# A nanobody against the YqcG toxin C-terminal domain

The target was the toxin YqcG C-terminal domain-containing protein from Brevibacillus gelatini.

Target sequence: MAHGSTVATQGAANFGRDAKDLYNHIVGGSSEGTGENVPTTLPNRELTLAEKKIYRRPSKFRKGVRDKAWDNAKGKDGLVRDPLTKKVMNKEEPWDMGHKPGYEFRKHQISAAERGISRKQFLDEHNNPDHYRPELPSSNRSHAGEDPSDLYFGP

Starting nanobody, numbered sequentially along the chain: EVQLAESGGGLVEPGGSLRLSCAASGRIFGVNPMGWGRQAPGKQRELVATITRSGRTAYVDSVKGRFTISRDNAKNTVYLQMNSLKPEDTAVYYCNARVIAEDEDIEESWGQGTQVTVSS

The predicted pose of the binder on its target:
Amino acid sequence: MAHGSTVATQGAANFGRDAKDLYNHIVGGSSEGTGENVPTTLPNRELTLAEKKIYRRPSKFRKGVRDKAWDNAKGKDGLVRDPLTKKVMNKEEPWDMGHKPGYEFRKHQISAAERGISRKQFLDEHNNPDHYRPELPSSNRSHAGEDPSDLYFGP
Amino acid sequence: EVQLAESGGGLVEPGGSLRLSCAASGRIFGVNPMGWGRQAPGKQRELVATITRSGRTAYVDSVKGRFTISRDNAKNTVYLQMNSLKPEDTAVYYCNARVIAEDEDIEESWGQGTQVTVSS
């Protein structure tokens, strides 16, 4: 279930729950609320200038998001490893919030534009720690872990 | 500011067809998605169909297979082809769009509505 209250209640009619689900259906196609997402094929298009501005990358994550992404990445042995090199990472050394394959930032922007969501909802989605994994800065800069397909696994 | 102008409503017998049109005009920085809602007497307005700039569509179950939404991006115009109309489809039909009004604001805009009446 998407909680994007992106529709301003002033000037817009209040809709039943099914109408809100209709907007979310456009990009996801799936009605699941909690677990397994069905990926969607995004359109092959460029964002307009207005879309690029509203869905621009924020400069930082909200409090706790990086910690949650770190904790989520612990393997069965309790260690966090760089997904490219497999080296064990140290939380006290530099590390990046890498997008998981299929959650790339550009894909999120296209999804947001197709759904017409507010910047607030875009930022709420951006701060979902489940979309990220810790990476060494060198691995993140390589872009080797990106999914080259048009499939998007979020929001 | 954006204006939405609907046309194509009317009176039709059950089983008939109508085609609605809606054009967006004014200061438009972006429009995506577009759609149609309807409001029957005494009921809440409901979205019935939406379409994205890329052509992806979604419909409520009660109109699937009978209604087809389409759009012309060059004209910022959305259409609703309504076939096999039923008395239950009687409503005022409103054009809907999500419009980029300021760089960081999305506003939902609605037209004034066009009456569709299905009766024998």

All structures and outcomes here came from computational prediction rather than measurement, and real binding may differ.

## The CDR loops around target Tyr23

The first variant combined p.Pro33Lys in CDR1 with p.Thr52Ser in CDR2 and ranked far worse than its parent, the starting design. Binder Pro33 had rested against target Tyr23, while binder Thr52 had touched target Ile26 and hydrogen-bonded to target Glu114. The variant could not be placed reliably on the target. Lysine gives up proline's rigid ring and serine lacks threonine's methyl group, so either swap could have loosened the fit.

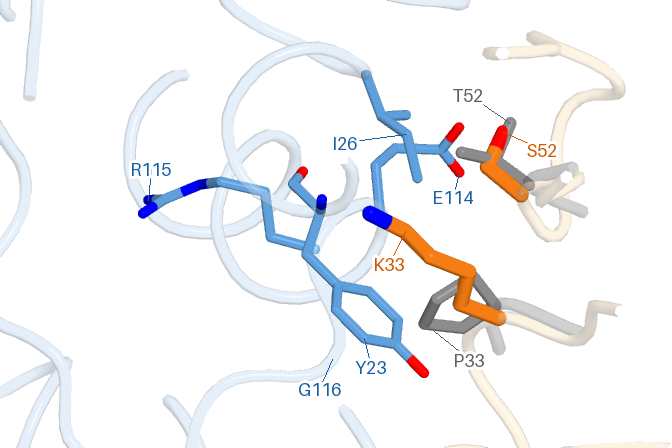
The p.Pro33Lys and p.Thr52Ser variant laid onto the parent's pose near target Tyr23, Ile26 and Glu114, with old side chains gray, new ones orange and target residues blue. Throughout, dashed lines are the polar contacts of just the one model drawn; the discussion ignores those that don't recur across predictions.

Pairing p.Ile100Asp with p.Asp103Trp in CDR3 was predicted to be very harmful. In the parent, binder Ile100 lay against target Ala50, and binder Asp103 formed a salt bridge with target Lys53. No dependable pose emerged for the variant. One swap put a charge at a nonpolar contact and the other replaced a charged partner with a bulky ring, but their effects could not be separated.

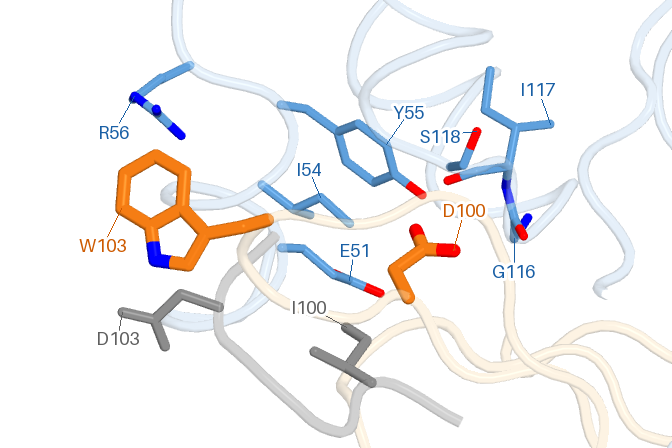
The p.Ile100Asp and p.Asp103Trp variant laid onto the parent's pose, with target Glu51, Ile54, Tyr55 and Arg56.

On its own, p.Glu108Asp in CDR3 ranked far worse. Binder Glu108 had hydrogen-bonded to target Tyr23, and with aspartate the model settled on no convincing complex. Aspartate keeps the charge but is one methylene shorter, so it may have fallen short of a bond that this parent relied on.

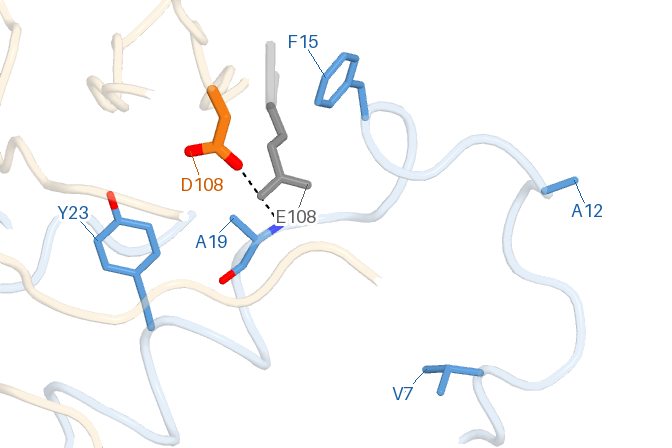
The p.Glu108Asp swap, with target Phe15, Ala19 and Tyr23.

Combining p.Asn32Leu in CDR1 with p.Glu108Asp gave a variant predicted to bind much more tightly, and it became the parent. Binder Asn32 had hydrogen-bonded to the backbone of target Ala113 and touched target Glu114. Leucine instead lay against target Glu51 and Gly116. Binder Pro33 also reached target Gly116, and binder Ser54 gained a backbone hydrogen bond with target Glu114.

Binder Asp108 made no lasting contact, so the bond from that position to target Tyr23 was dispensable here. Since Asp108 alone had ranked so poorly, the leucine accounted for the turnaround, probably by seating CDR1 more snugly. Leucine was never tested alongside the original Glu108.

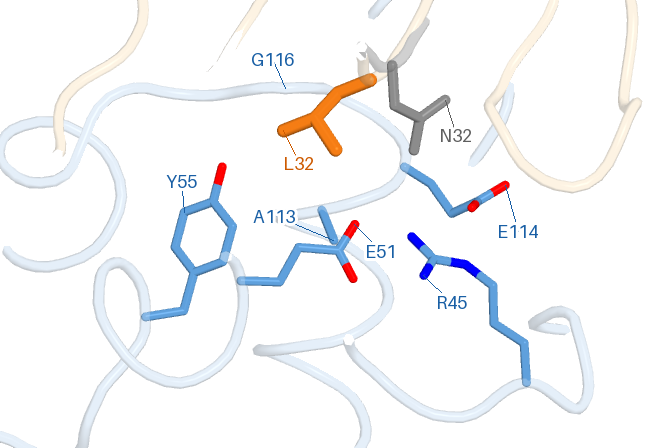
The p.Asn32Leu swap, with target Glu51, Ala113, Glu114 and Gly116.

## CDR2 and CDR3 beside the target's loops

The swaps p.Thr57Ser and p.Ile106Pro together ranked far below the new parent. Binder Thr57 in CDR2 had no persistent contact, whereas binder Ile106 in CDR3 had covered target Ile54, Gly116, Ile117 and Ser118. The variant's placement was uncertain. Proline was the likelier cause, since it shortens the nonpolar side chain and constrains the backbone, although it was not tested alone.

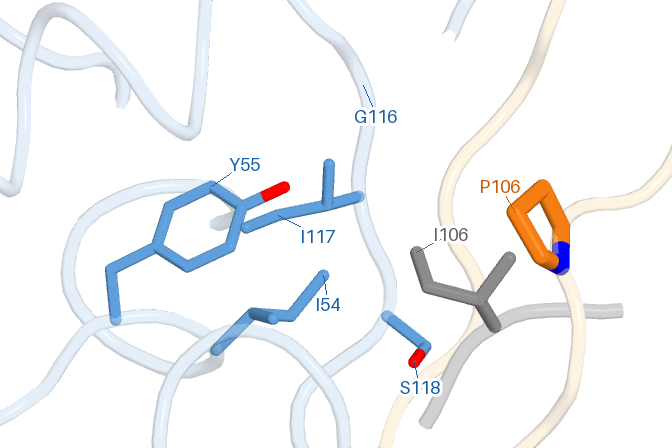
The p.Ile106Pro swap, with target Ile54, Gly116, Ile117 and Ser118.

A large predicted loss of binding followed p.Ser54Thr in CDR2. Binder Ser54 had sat against target Pro43 and hydrogen-bonded to target Glu114 through both side chain and backbone. With threonine, no trustworthy pose was found. The hydroxyl was still available, which suggests that the added methyl group crowded the site or disturbed the shape of the loop.

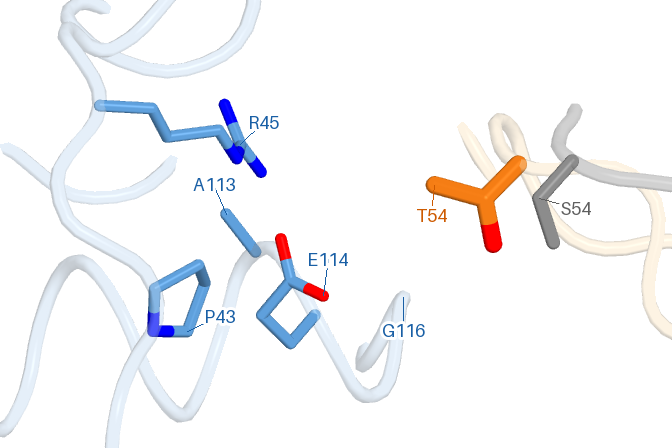
The p.Ser54Thr swap, with target Pro43, Arg45 and Glu114.

The variant carrying p.Gly35Asn in CDR1 and p.Ile100Tyr in CDR3 ranked far worse. Binder Gly35 had made no consistent contact, while binder Ile100 had leaned on target Ala50 and Glu51. The model could not dock the variant with any certainty. Both swaps added bulk, and either might have been hard to accommodate.

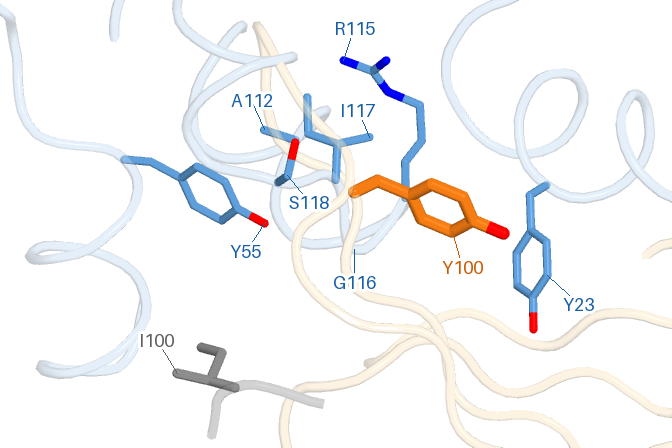
The p.Ile100Tyr swap, with the variant laid onto the parent's pose near target Tyr23, Tyr55 and Arg115 to Ser118.

Making p.Leu32Val in CDR1 together with p.Arg56Ser in CDR2 was predicted to weaken binding greatly. Valine did not maintain the leucine's contacts with target Glu51 and Gly116. Binder Arg56 had hydrogen-bonded to the backbone of target Thr41 and stretched along target Leu42 and Pro43, but serine only grazed target Ile26.

The nanobody moved, losing the backbone bond from its Ser54 to target Glu114 and a salt bridge from its Glu104 to target Lys53. Both new side chains were shorter, so lost reach at either position could explain the result.

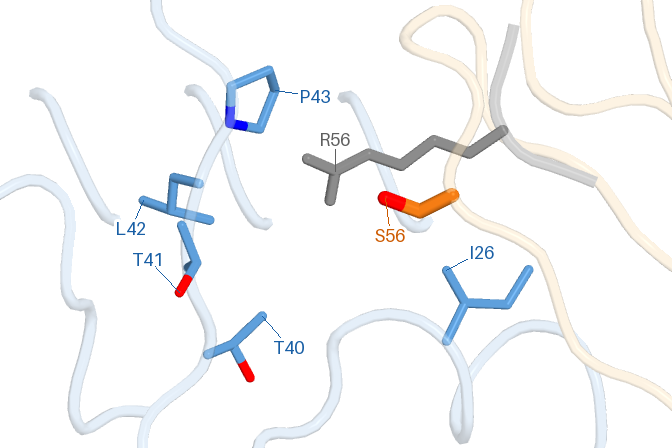
The p.Arg56Ser swap, with target Ile26 and the loop from Thr40 to Pro43.

## CDR3 at target Lys53

The single swap p.Glu104Leu ranked better and was carried forward, joining Leu32 and Asp108 in the parent. Binder Glu104 had both touched target Lys53 and formed a salt bridge with it, and leucine kept the contact without the charge. Elsewhere, the backbone of binder Gly35 gained a hydrogen bond to target Tyr23, binder Arg98 reached target Lys20, and framework Trp110 of the binder met target Ala19.

An exposed salt bridge often contributes little, because water competes for both charges. Leucine may have suited the lysine's hydrocarbon stem while letting the rest of the interface settle closer.

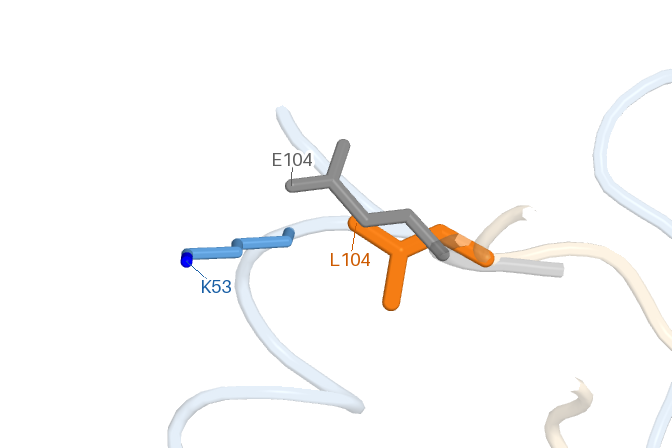
The p.Glu104Leu swap, with target Lys53.

## CDR1 and CDR2 along the target's helices

With p.Pro33Val and p.Arg56Lys, the design ranked far worse. In this parent, binder Pro33 nestled among target Tyr23, Glu114, Arg115 and Gly116. Binder Arg56 hydrogen-bonded to the backbone of target Thr41 and Leu42 and lay along target Leu42 and Pro43. The variant had no well-defined binding position. Valine lacks proline's backbone constraint, and lysine cannot reproduce arginine's broad array of hydrogen-bond donors, so neither could be singled out.

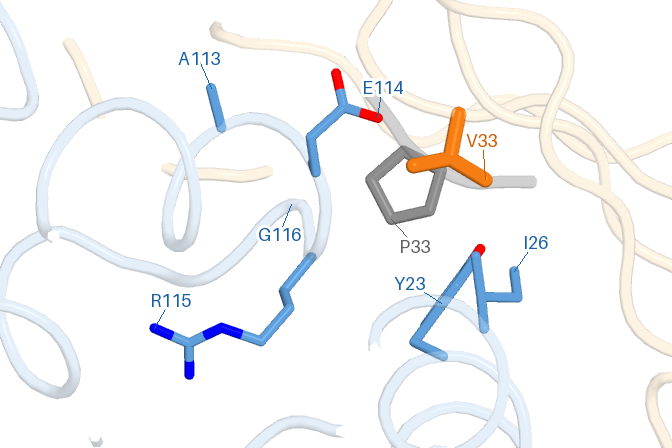
The p.Pro33Val swap, with target Tyr23, Ile26 and Glu114 to Gly116.

In CDR2, p.Ala58Asn was predicted to be harmless but no improvement, and the parent was kept. Binder Ala58 had touched target Leu22 and Ile26, whereas asparagine touched only Ile26. Binder Leu47 also lost contact with target Ala19. This position apparently had room for a slightly larger, polar side chain.

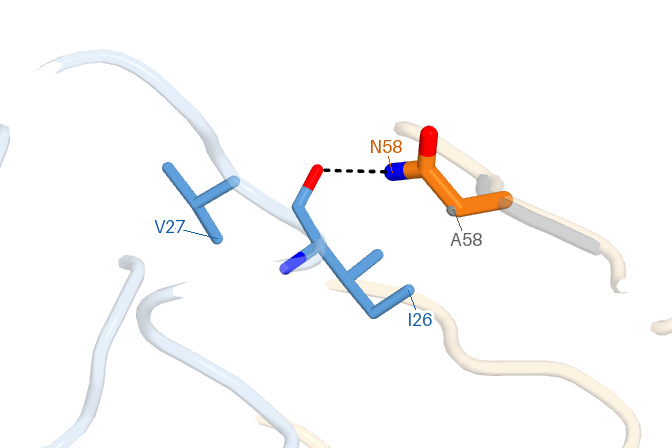
The p.Ala58Asn swap, with the parent laid onto the new pose beside target Ile26 and Val27.

Tested alone, p.Pro33Lys ranked worse. Lysine stayed against target Tyr23 but gave up the proline's contacts with target Glu114, Arg115 and Gly116, and the pose changed. Binder Arg53 picked up target Thr48, but the binder's Gly35, Arg45 and Thr50 lost their interactions with target Tyr23, Phe15 and Ile26, respectively. The compact proline seemed to hold CDR1 between two parts of the target in a way that a long, flexible side chain could not.

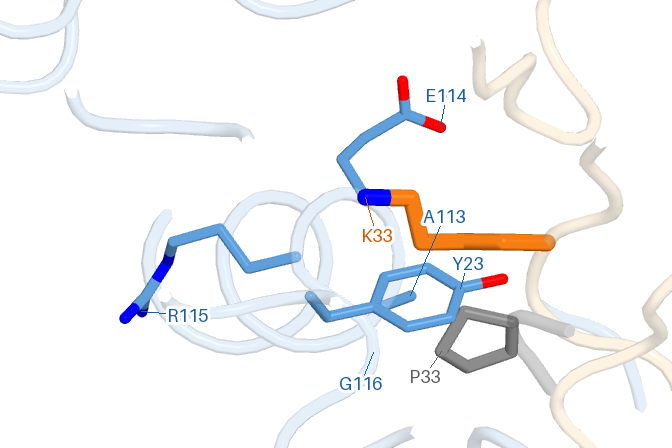
The p.Pro33Lys swap, with target Tyr23 and Ala113 to Gly116.

## CDR2 opposite target Arg45

The swap p.Arg53Lys left the ranking about unchanged and was not adopted. Binder Arg53 had lain against target Arg45 despite their like charges. Lysine did the same and added a salt bridge to target Glu51. Meanwhile, binder Gly35 lost its bond to target Tyr23 and binder Arg98 lost contact with target Lys20, so gains and losses may have cancelled.

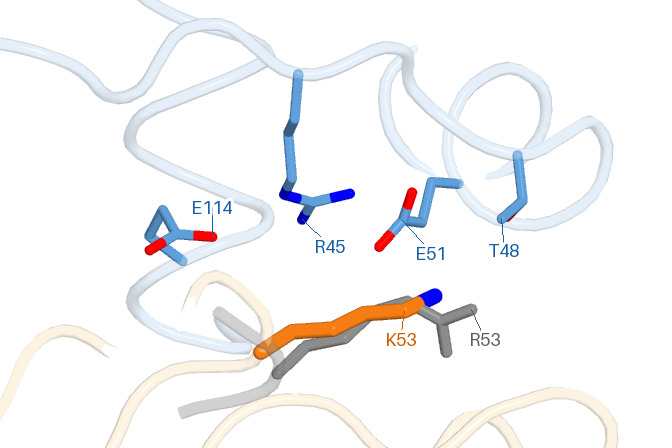
The p.Arg53Lys swap, with target Arg45, Thr48, Glu51 and Glu114.

Removing the side chain with p.Arg53Gly was predicted to be very harmful. Glycine lost the contact with target Arg45 and only brushed target Glu114. The nanobody shifted, binder Leu32 came away from target Glu51 and Gly116, and binder Gly35 no longer bonded to target Tyr23. Any relief from charge repulsion was apparently outweighed by lost contact or a more flexible loop.

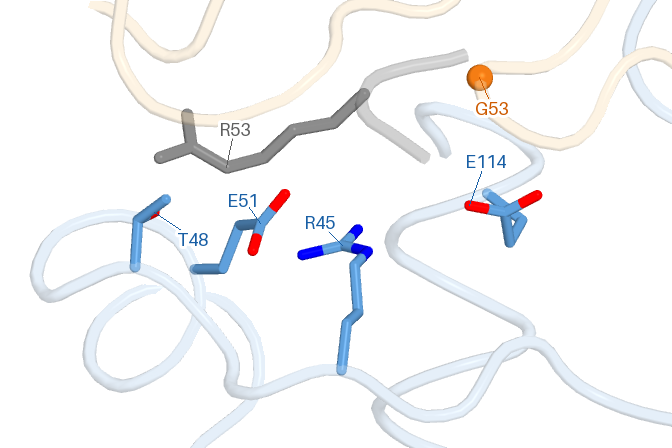
The p.Arg53Gly swap, with target Arg45, Thr48, Glu51 and Glu114.

The p.Arg53Tyr variant was predicted to bind more weakly than the parent. Tyrosine kept the contact with target Arg45 without the like charge, while binder Trp110 lost touch with target Ala19. These small changes did not clearly explain the drop. Taken with lysine and glycine, the result suggested a preference for a long, flexible, positive side chain, perhaps because target Glu51 was nearby.

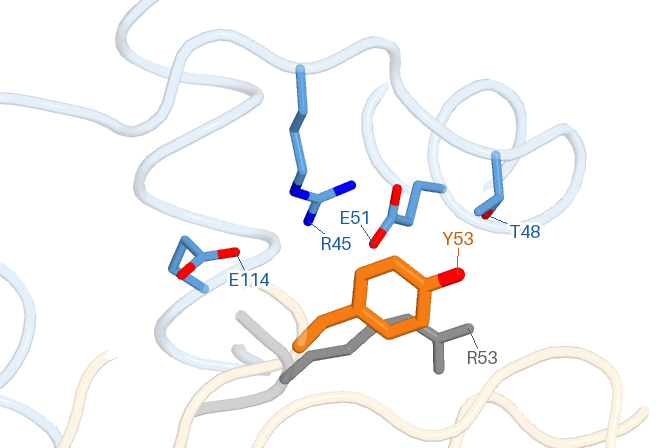
The p.Arg53Tyr swap, with target Arg45, Thr48, Glu51 and Glu114.

## The whole interface

The best design carried p.Asn32Leu, p.Glu104Leu and p.Glu108Asp. It ranked far better than the start, and its interface was predicted with moderate confidence.

Final sequence: EVQLAESGGGLVEPGGSLRLSCAASGRIFGVLPMGWGRQAPGKQRELVATITRSGRTAYVDSVKGRFTISRDNAKNTVYLQMNSLKPEDTAVYYCNARVIAEDLDIEDSWGQGTQVTVSS

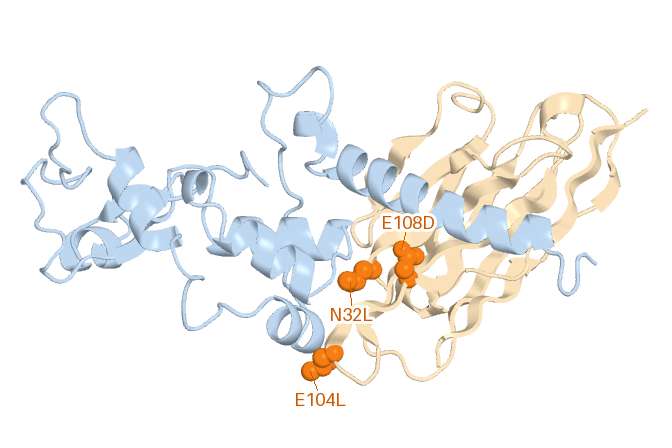
The final complex, with the target pale blue, the binder pale orange and the side chains from p.Asn32Leu, p.Glu104Leu and p.Glu108Asp as orange spheres.

The predictions favored a binder that covered the target helix from Phe15 to Ile26 and gripped the segment from Glu114 to Ser118. Binder Arg45, Leu47, Thr50, Asn96, Arg98 and Trp110 lined the helix, though none was varied. In CDR1, the preferred residues were leucine at 32, against target Glu51 and Gly116, and proline at 33, beside target Tyr23.

In CDR2, the predictions favored a small serine at 54 for bonding to target Glu114 and arginine or lysine at 53, while 58 accepted alanine or asparagine. In CDR3, leucine at 104 was preferred to glutamate against target Lys53. Binder Thr52, Arg56, Ile100 and Ile106 also looked worth keeping, although they were changed only in paired swaps.

The swaps to avoid, by these predictions, were lysine at binder position 33, glycine or tyrosine at 53, threonine at 54, and aspartate at 108 without Leu32. Close fit appeared to matter more on this surface than adding a salt bridge or removing a like charge.